The binder covers one helix of the Arabidopsis thaliana histidine kinase CKI1 and the strand beside it. The helix presents a hydrophobic patch followed by a run of lysines, while the strand is largely polar and acidic. The binder is an antibody Fv, numbered sequentially along each chain. All structures and binding outcomes described here are predicted rather than measured.

Target sequence: RVLVVDDNFISRKVATGKLKKMGVSEVEQCDSGKEALRLVTEGLTQREEQGSVDKLPFDYIFMDCQMPEMDGYEATREIRKVEKSYGVRTPIIAVSGHDPGSEEARETIQAGMDAFLDKSLNQLANVIREIESK

Starting design: VH: QVQLVQSGAEVKKPGASVKVSCKASGYTFTSYYMHWVRQAPGQGLEWMGYINPSGGSTKYHQNFKDRVTMTRDTSISTAYMELSRLRSDDTAVYYCARELWSGEYYDAFDIWGQGTTVTVSS VL: DIVMSQSPSSLSASVGDRVTITCKSSQSVLYSSNNKNYLAWYQQKPGKSPKLLIYWASTRESGVPDRFSGSGSGTDFTLTISSLQPEDFATYYCQQYYDYPTFGQGTKLEIK

A model of the two together, with the target as the first chain:
Amino acid sequence: RVLVVDDNFISRKVATGKLKKMGVSEVEQCDSGKEALRLVTEGLTQREEQGSVDKLPFDYIFMDCQMPEMDGYEATREIRKVEKSYGVRTPIIAVSGHDPGSEEARETIQAGMDAFLDKSLNQLANVIREIESK
Amino acid sequence: QVQLVQSGAEVKKPGASVKVSCKASGYTFTSYYMHWVRQAPGQGLEWMGYINPSGGSTKYHQNFKDRVTMTRDTSISTAYMELSRLRSDDTAVYYCARELWSGEYYDAFDIWGQGTTVTVSS
Amino acid sequence: DIVMSQSPSSLSASVGDRVTITCKSSQSVLYSSNNKNYLAWYQQKPGKSPKLLIYWASTRESGVPDRFSGSGSGTDFTLTISSLQPEDFATYYCQQYYDYPTFGQGTKLEIK
Repeated sequence: RVLVVDDNFISRKVATGKLKKMGVSEVEQCDSGKEALRLVTEGLTQREEQGSVDKLPFDYIFMDCQMPEMDGYEATREIRKVEKSYGVRTPIIAVSGHDPGSEEARETIQAGMDAFLDKSLNQLANVIREIESK
Repeated sequence: QVQLVQSGAEVKKPGASVKVSCKASGYTFTSYYMHWVRQAPGQGLEWMGYINPSGGSTKYHQNFKDRVTMTRDTSISTAYMELSRLRSDDTAVYYCARELWSGEYYDAFDIWGQGTTVTVSS
Repeated sequence: DIVMSQSPSSLSASVGDRVTITCKSSQSVLYSSNNKNYLAWYQQKPGKSPKLLIYWASTRESGVPDRFSGSGSGTDFTLTISSLQPEDFATYYCQQYYDYPTFGQGTKLEIK
């Protein structure tokens, strides 16, 4: 199960389509960092109540970096705070409309994101394969 | 045979609510977004919102956000649109429409329901 | 919302005529990452639901006759009927799906 977080309608829909083409059966979408945080928090709470604390609500999160109010970096930091209490770590992939500068690369690491992907999504399969190979 | 079959015509008074159903057949209901579009008499098409039947998530056009609720029942492959606090200018034909995903890109609305006429009169 | 403007609002033509209908969007519906124009055309006959004719600006839906074609890119689009038939008497709508869907106001085609 995958979560796509992007405030831009077409970017979110295109990402969903590419994931489905790769065989992802369940793709959830949301349009804000706050909603992403809420979905992860609720998912972890529900799994704790059911005794499934080692299962993640999402297998991957594709997080747009630039969003109003709570951007992708802030959303990731908040998610990491929540996950620390449960001892889990969801793979979070940064998504941006341009190549990262040195400051964006640094912020990606500092926020706790696991990989970077531009909005063309041309490297989507490669990024997933790299994360899964560890 | 892919089709969308909607519930029958409704006559309502101002202030009431209406709930229109849209039953899908011939395809995997949860794999395609369902949209609702209305058409007032002699007017063009107005998009109201969508539901992702897989998770039940919705998005509504700002003009309907406070009055519309879209739901689904995956066990009977049926989507619902409920519009509350009806006014005379809500008189329209209400359509459900399927958003096609073509395996690489999503497309426009390839399958439409037959429409449900809702008349709001005092 | 992306505003879709159609022209003309109505027209009359004879069987066999070539007919063109234009559609302009208030912003580009071309997504540069995949080079697709998220623009569709629908036909609607009285008392019927809309029928998809064209998507991605120029791709004909299955079962749509060859006389229907779409062209254009970005903000300016055209639907062409190369040889008008009696069954083409209908209202035609353009629609963008680059963002939350919006429709043109329609073009009523009358056969004379």

Initially, light Tyr31, Tyr38, Tyr98 and Tyr100 together cover target Phe9, Ile10 and Val14. Heavy Glu99, Glu104 and Lys59 form salt bridges with target Lys13, Lys21 and Asp31, respectively. Each candidate is made from, and compared with, the best design so far, called the template.

## Candidate 1

Versus the starting template, the heavy W101Y + heavy G103D + light N34D variant is predicted to be the stronger binder. In CDR-H3, heavy Trp101 lies against target Gly17, Lys20 and Lys21, whereas tyrosine covers Thr16, Gly17 and Lys20. The smaller ring may sit better on the helix, although its effect is not isolated. Like their predecessors, heavy Asp103 and light Asp34 only graze target Lys21 and Val14, respectively. All three edits enter the template.

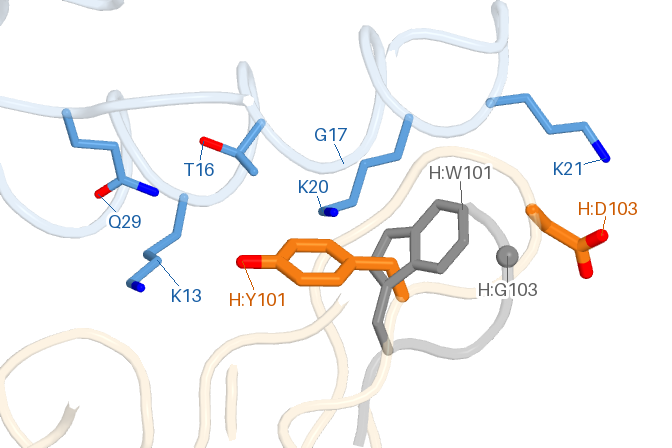
Heavy W101Y + G103D near target Thr16, Gly17, Lys20 and Lys21, with old side chains gray, new ones orange and target residues blue. The close-ups each come from a single predicted structure, whose polar contacts are dashed; the text goes by what most predictions agree on, which may be fewer bonds.

## Candidate 2

The binder with heavy K59R + D103G is predicted to fall far short of the template. Heavy Lys59, in CDR-H2, pairs with target Asp31, but the variant cannot be placed reliably, so its contacts are unknown. Arginine keeps the charge, yet its broader head group may fit this site poorly.

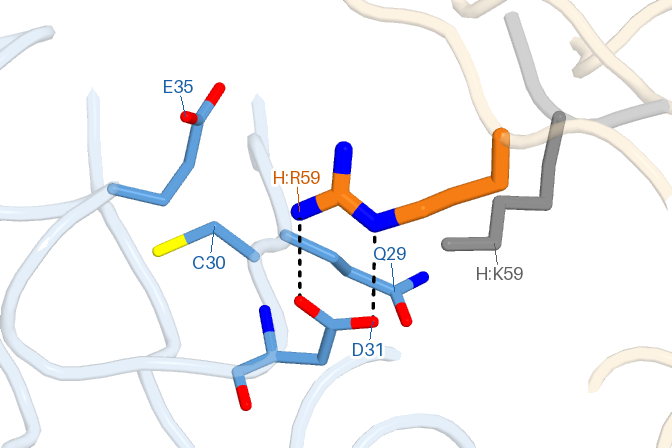
Heavy K59R with target Gln29, Cys30, Asp31 and Glu35.

## Candidate 3

Heavy Y32G + S57L, when placed in the template, leaves predicted binding about where it was. Heavy Ser57 hydrogen-bonds to target Glu28, whereas leucine rests against Glu28 and Leu39, so nonpolar contact may offset the lost bond. Removing the heavy Tyr32 ring gives up a marginal contact with target Lys20. Neither edit is kept.

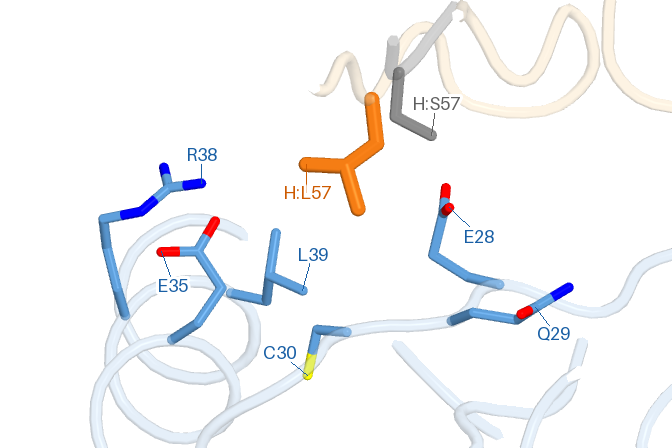
Heavy S57L with target Glu28, Leu39 and their neighbours.

## Candidate 4

For heavy L100P + D103G, the computed consequence is that binding roughly holds. Neither leucine nor proline at heavy 100 engages the target, and heavy 103 loses its faint contact with target Lys21. Heavy Tyr33 gains a hydrogen bond to target Gln29 as heavy Ser54 loses one to Glu26, perhaps an even exchange. The template stands.

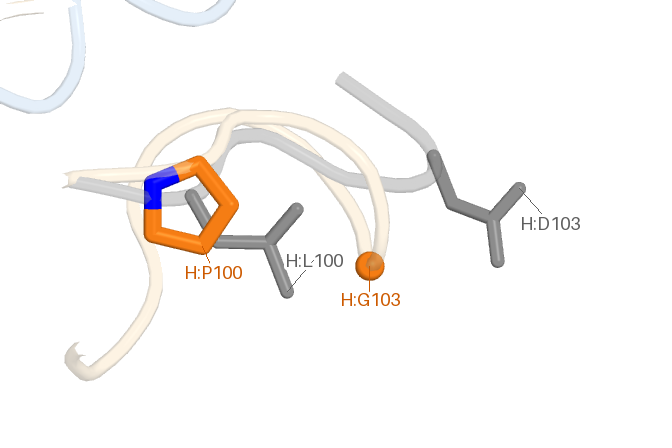
Heavy L100P + D103G, with the old binder superposed on the new pose.

## Candidate 5

If heavy D103G + A108S is applied, binding is expected to rise slightly. The restored heavy Gly103 brushes target Gly17 as well as Lys21, heavy 108 stays out of contact, and light Tyr38 loses its packing against target Val14. These contacts do not explain the small gain. Both edits are carried forward.

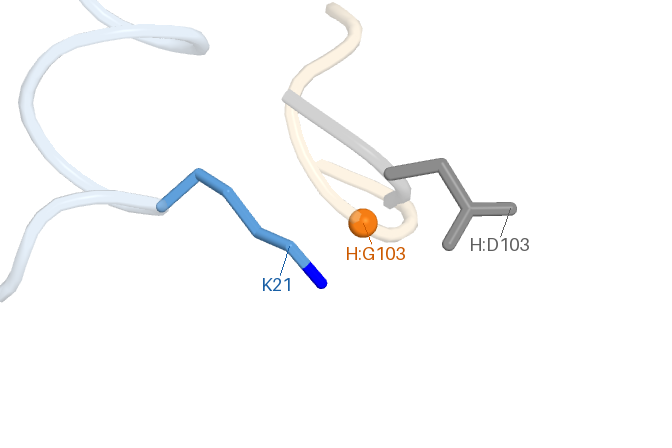
Heavy D103G beside target Lys21.

## Candidate 6

As a result of heavy D107G + S108A, modelled affinity is essentially unchanged. Heavy Gly107 just reaches target Lys13, which the aspartate does not, and light Tyr97 gains a backbone hydrogen bond to that lysine. Losses may cancel this: heavy Tyr106 moves from target Lys13 to Gly17, and heavy Glu104 gives up contacts with Lys18 and Lys21. The edits are dropped.

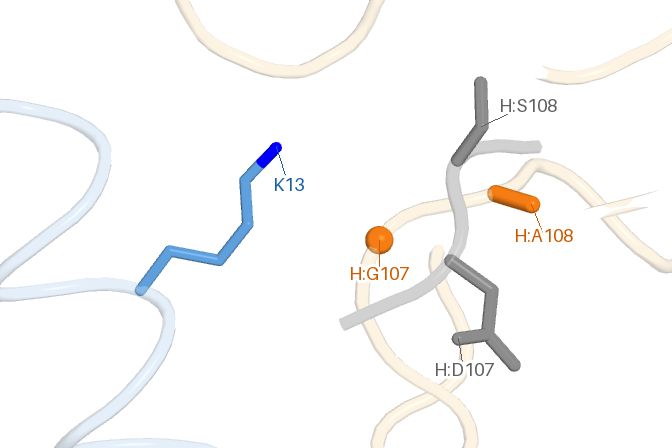
Heavy D107G + S108A with target Lys13.

## Candidate 7

Against the template, the heavy D107S + heavy S108A + light Y97W variant is predicted to be the weaker binder. In CDR-L3, light Tyr97 skims target Phe9 and Ile10, while tryptophan settles against Phe9. Neither edited heavy residue holds a target contact, but heavy Tyr101 trades packing against target Thr16 for hydrogen bonds to the helix backbone, and heavy Glu104 loses contacts. This CDR-H3 rearrangement may outweigh the added aromatic contact.

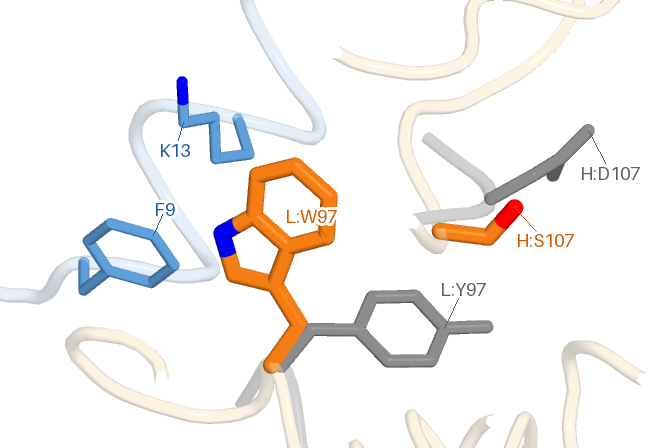
Light Y97W + heavy D107S with target Phe9 and Lys13.

## Candidate 8

The binder with heavy Y101F + S108A greatly underperforms the template in the prediction. Heavy Tyr101 covers target Thr16, Gly17 and Lys20, and no credible complex emerges for the variant. Phenylalanine lacks only the hydroxyl, which suggests that a polar tip matters here, though S108A may contribute.

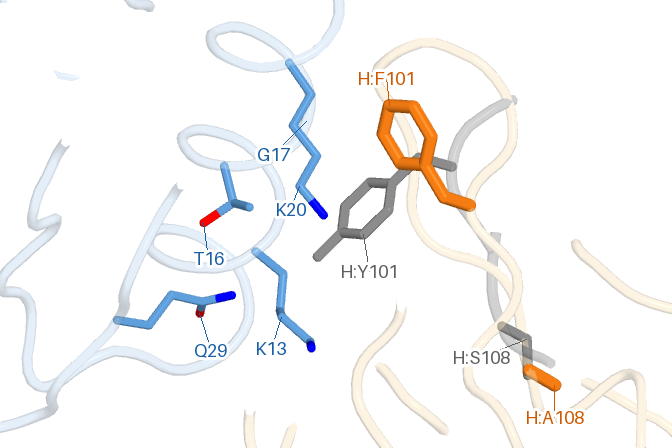
Heavy Y101F + S108A with target Thr16, Gly17, Lys20 and Gln29.

## Candidate 9

Heavy G103S + S108A, placed in the template, shifts predicted binding sharply downward. Heavy Gly103 lies at the fringe of target Gly17 and Lys21, and the variant's position is too uncertain to interpret. Serine may restrict the loop, but the earlier template tolerates aspartate here, so glycine is not strictly required.

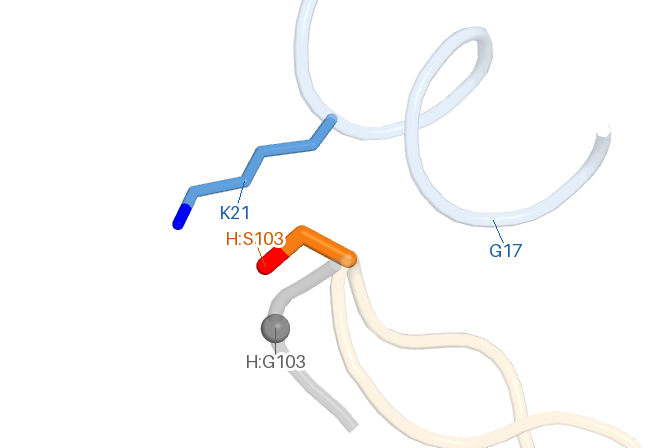
Heavy G103S with target Gly17 and Lys21.

## Candidate 10

With heavy Y32W + N52K, the computed consequence is much poorer binding, with no dependable bound arrangement. In the template, heavy Asn52 hydrogen-bonds to target Glu28, and heavy Tyr32 grazes Lys20. Lysine may be too long to replace that bond despite its complementary charge, or tryptophan may crowd CDR-H1.

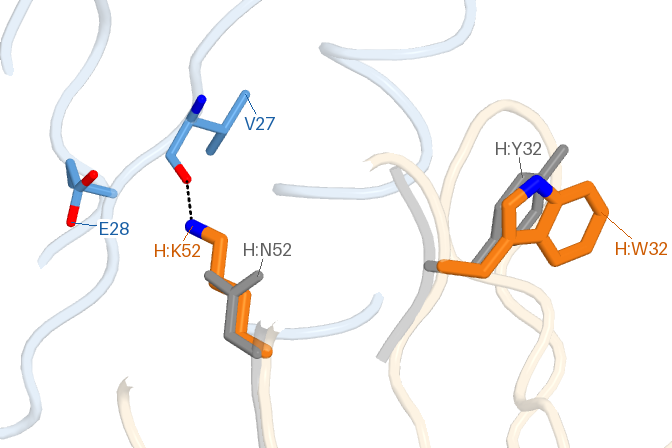
Heavy Y32W + N52K with target Val27 and Glu28, the old binder superposed on the new pose.

## Candidate 11

If heavy L100G + S108A is applied, binding is expected to go up. Neither position holds a target contact before or after, and heavy Glu104 loses a backbone hydrogen bond to target Lys18, so the contacts offer no explanation. Glycine may relax the loop between heavy Glu99 and Tyr101, which both engage the helix. This pair enters the template.

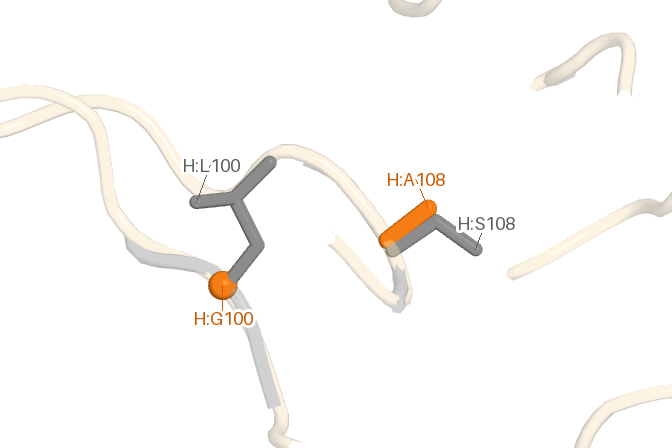
Heavy L100G + S108A, with no target residue near enough to draw.

## Candidate 12

As a result of heavy G100L + light N35D, modelled affinity falls steeply. Both positions remain off the target, yet heavy Ser31 loses its hydrogen bond to the target Ser25 backbone, and heavy Ser54 and Tyr101 lose packing against Glu26 and Gly17, respectively. New hydrogen bonds to target Gln29 and Asp31 apparently fail to compensate.

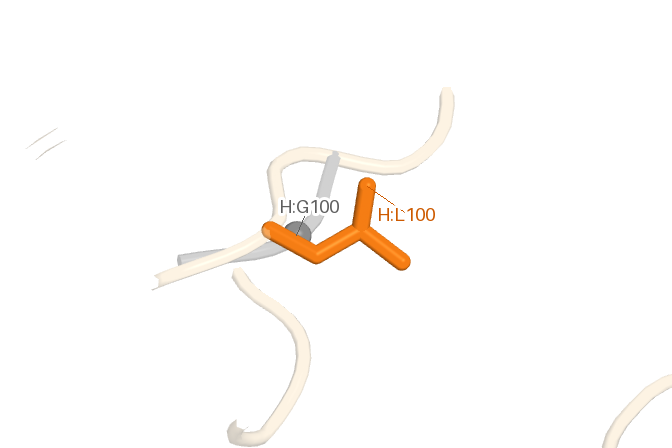
Heavy G100L, shown without target residues.

## Candidate 13

Versus the template, the light D99I variant is predicted to be far weaker, and it finds no convincing placement. Light Asp99 hardly reaches target Phe9, but it sits between light Tyr98 and Tyr100, which cover the hydrophobic patch. Aspartate may support a CDR-L3 shape that the branched, nonpolar isoleucine disrupts.

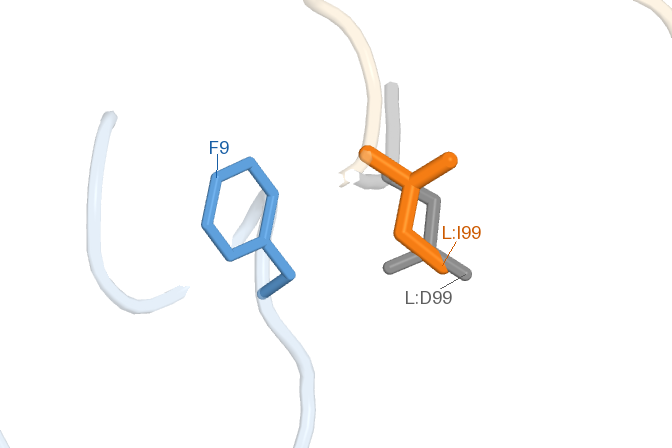
Light D99I beside target Phe9.

## Candidate 14

The binder with heavy G100L + light D34E is predicted to trail the template by a wide margin. In CDR-L1, the longer light Glu34 leans on target Val14, which aspartate only grazes, while light Tyr31 loses packing against target Ser11. Heavy Leu100 makes no lasting target contact, and heavy Ser31 again loses its bond to target Ser25. The parallel with candidate 12 implicates leucine without isolating it.

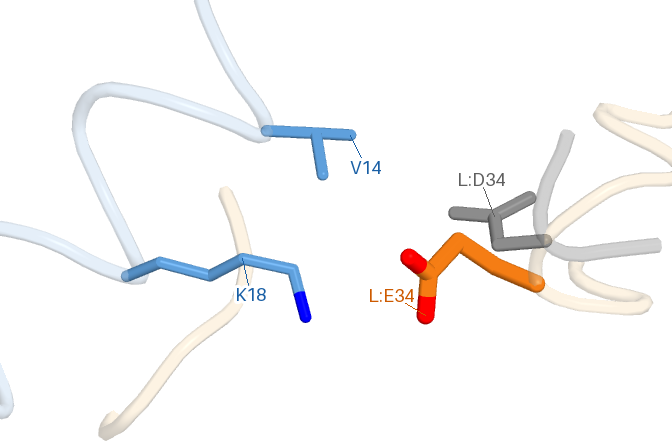
Light D34E with target Val14 and Lys18.

## The resulting design

Candidate 11 is the best design overall, differing from the start by heavy L100G + heavy W101Y + light N34D. It is predicted to bind far better than the starting design, and its interface is modelled with moderate confidence.

Final design: VH: QVQLVQSGAEVKKPGASVKVSCKASGYTFTSYYMHWVRQAPGQGLEWMGYINPSGGSTKYHQNFKDRVTMTRDTSISTAYMELSRLRSDDTAVYYCAREGYSGEYYDAFDIWGQGTTVTVSS VL: DIVMSQSPSSLSASVGDRVTITCKSSQSVLYSSDNKNYLAWYQQKPGKSPKLLIYWASTRESGVPDRFSGSGSGTDFTLTISSLQPEDFATYYCQQYYDYPTFGQGTKLEIK

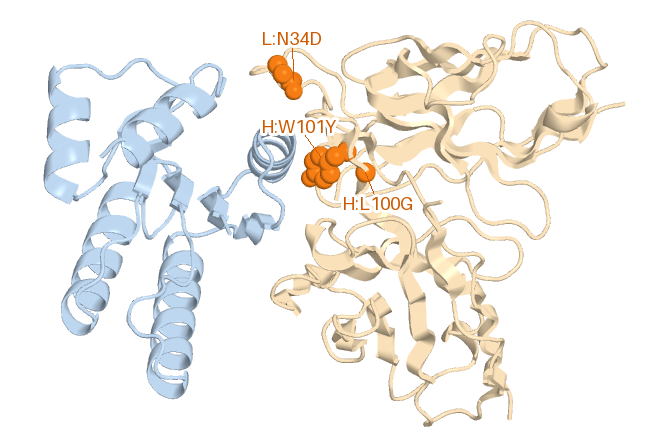
The final complex, with the target pale blue, the binder pale orange and side chains that differ from the start as orange spheres.

The predictions favor a binder that matches each part of this surface. The hydrophobic patch takes aromatic rings from light Tyr31, Tyr38, Tyr98 and Tyr100 and heavy Tyr106. Along the helix, acidic heavy Glu99 and Glu104 meet target Lys13 and Lys21, and heavy Tyr101 lies over Gly17. The strand takes hydrogen bonds from heavy Tyr33 and the short, polar heavy Asn52, Ser54 and Ser57, while heavy Lys59 pairs with target Asp31.

Behind these contacts, the predictions favor glycine at heavy 100 and aspartate at light 99, where isoleucine should be avoided. Less certainly, because the edits come in combination, they disfavor arginine at heavy 59, lysine at heavy 52, phenylalanine at heavy 101, serine at heavy 103, and tryptophan at heavy 32 or light 97.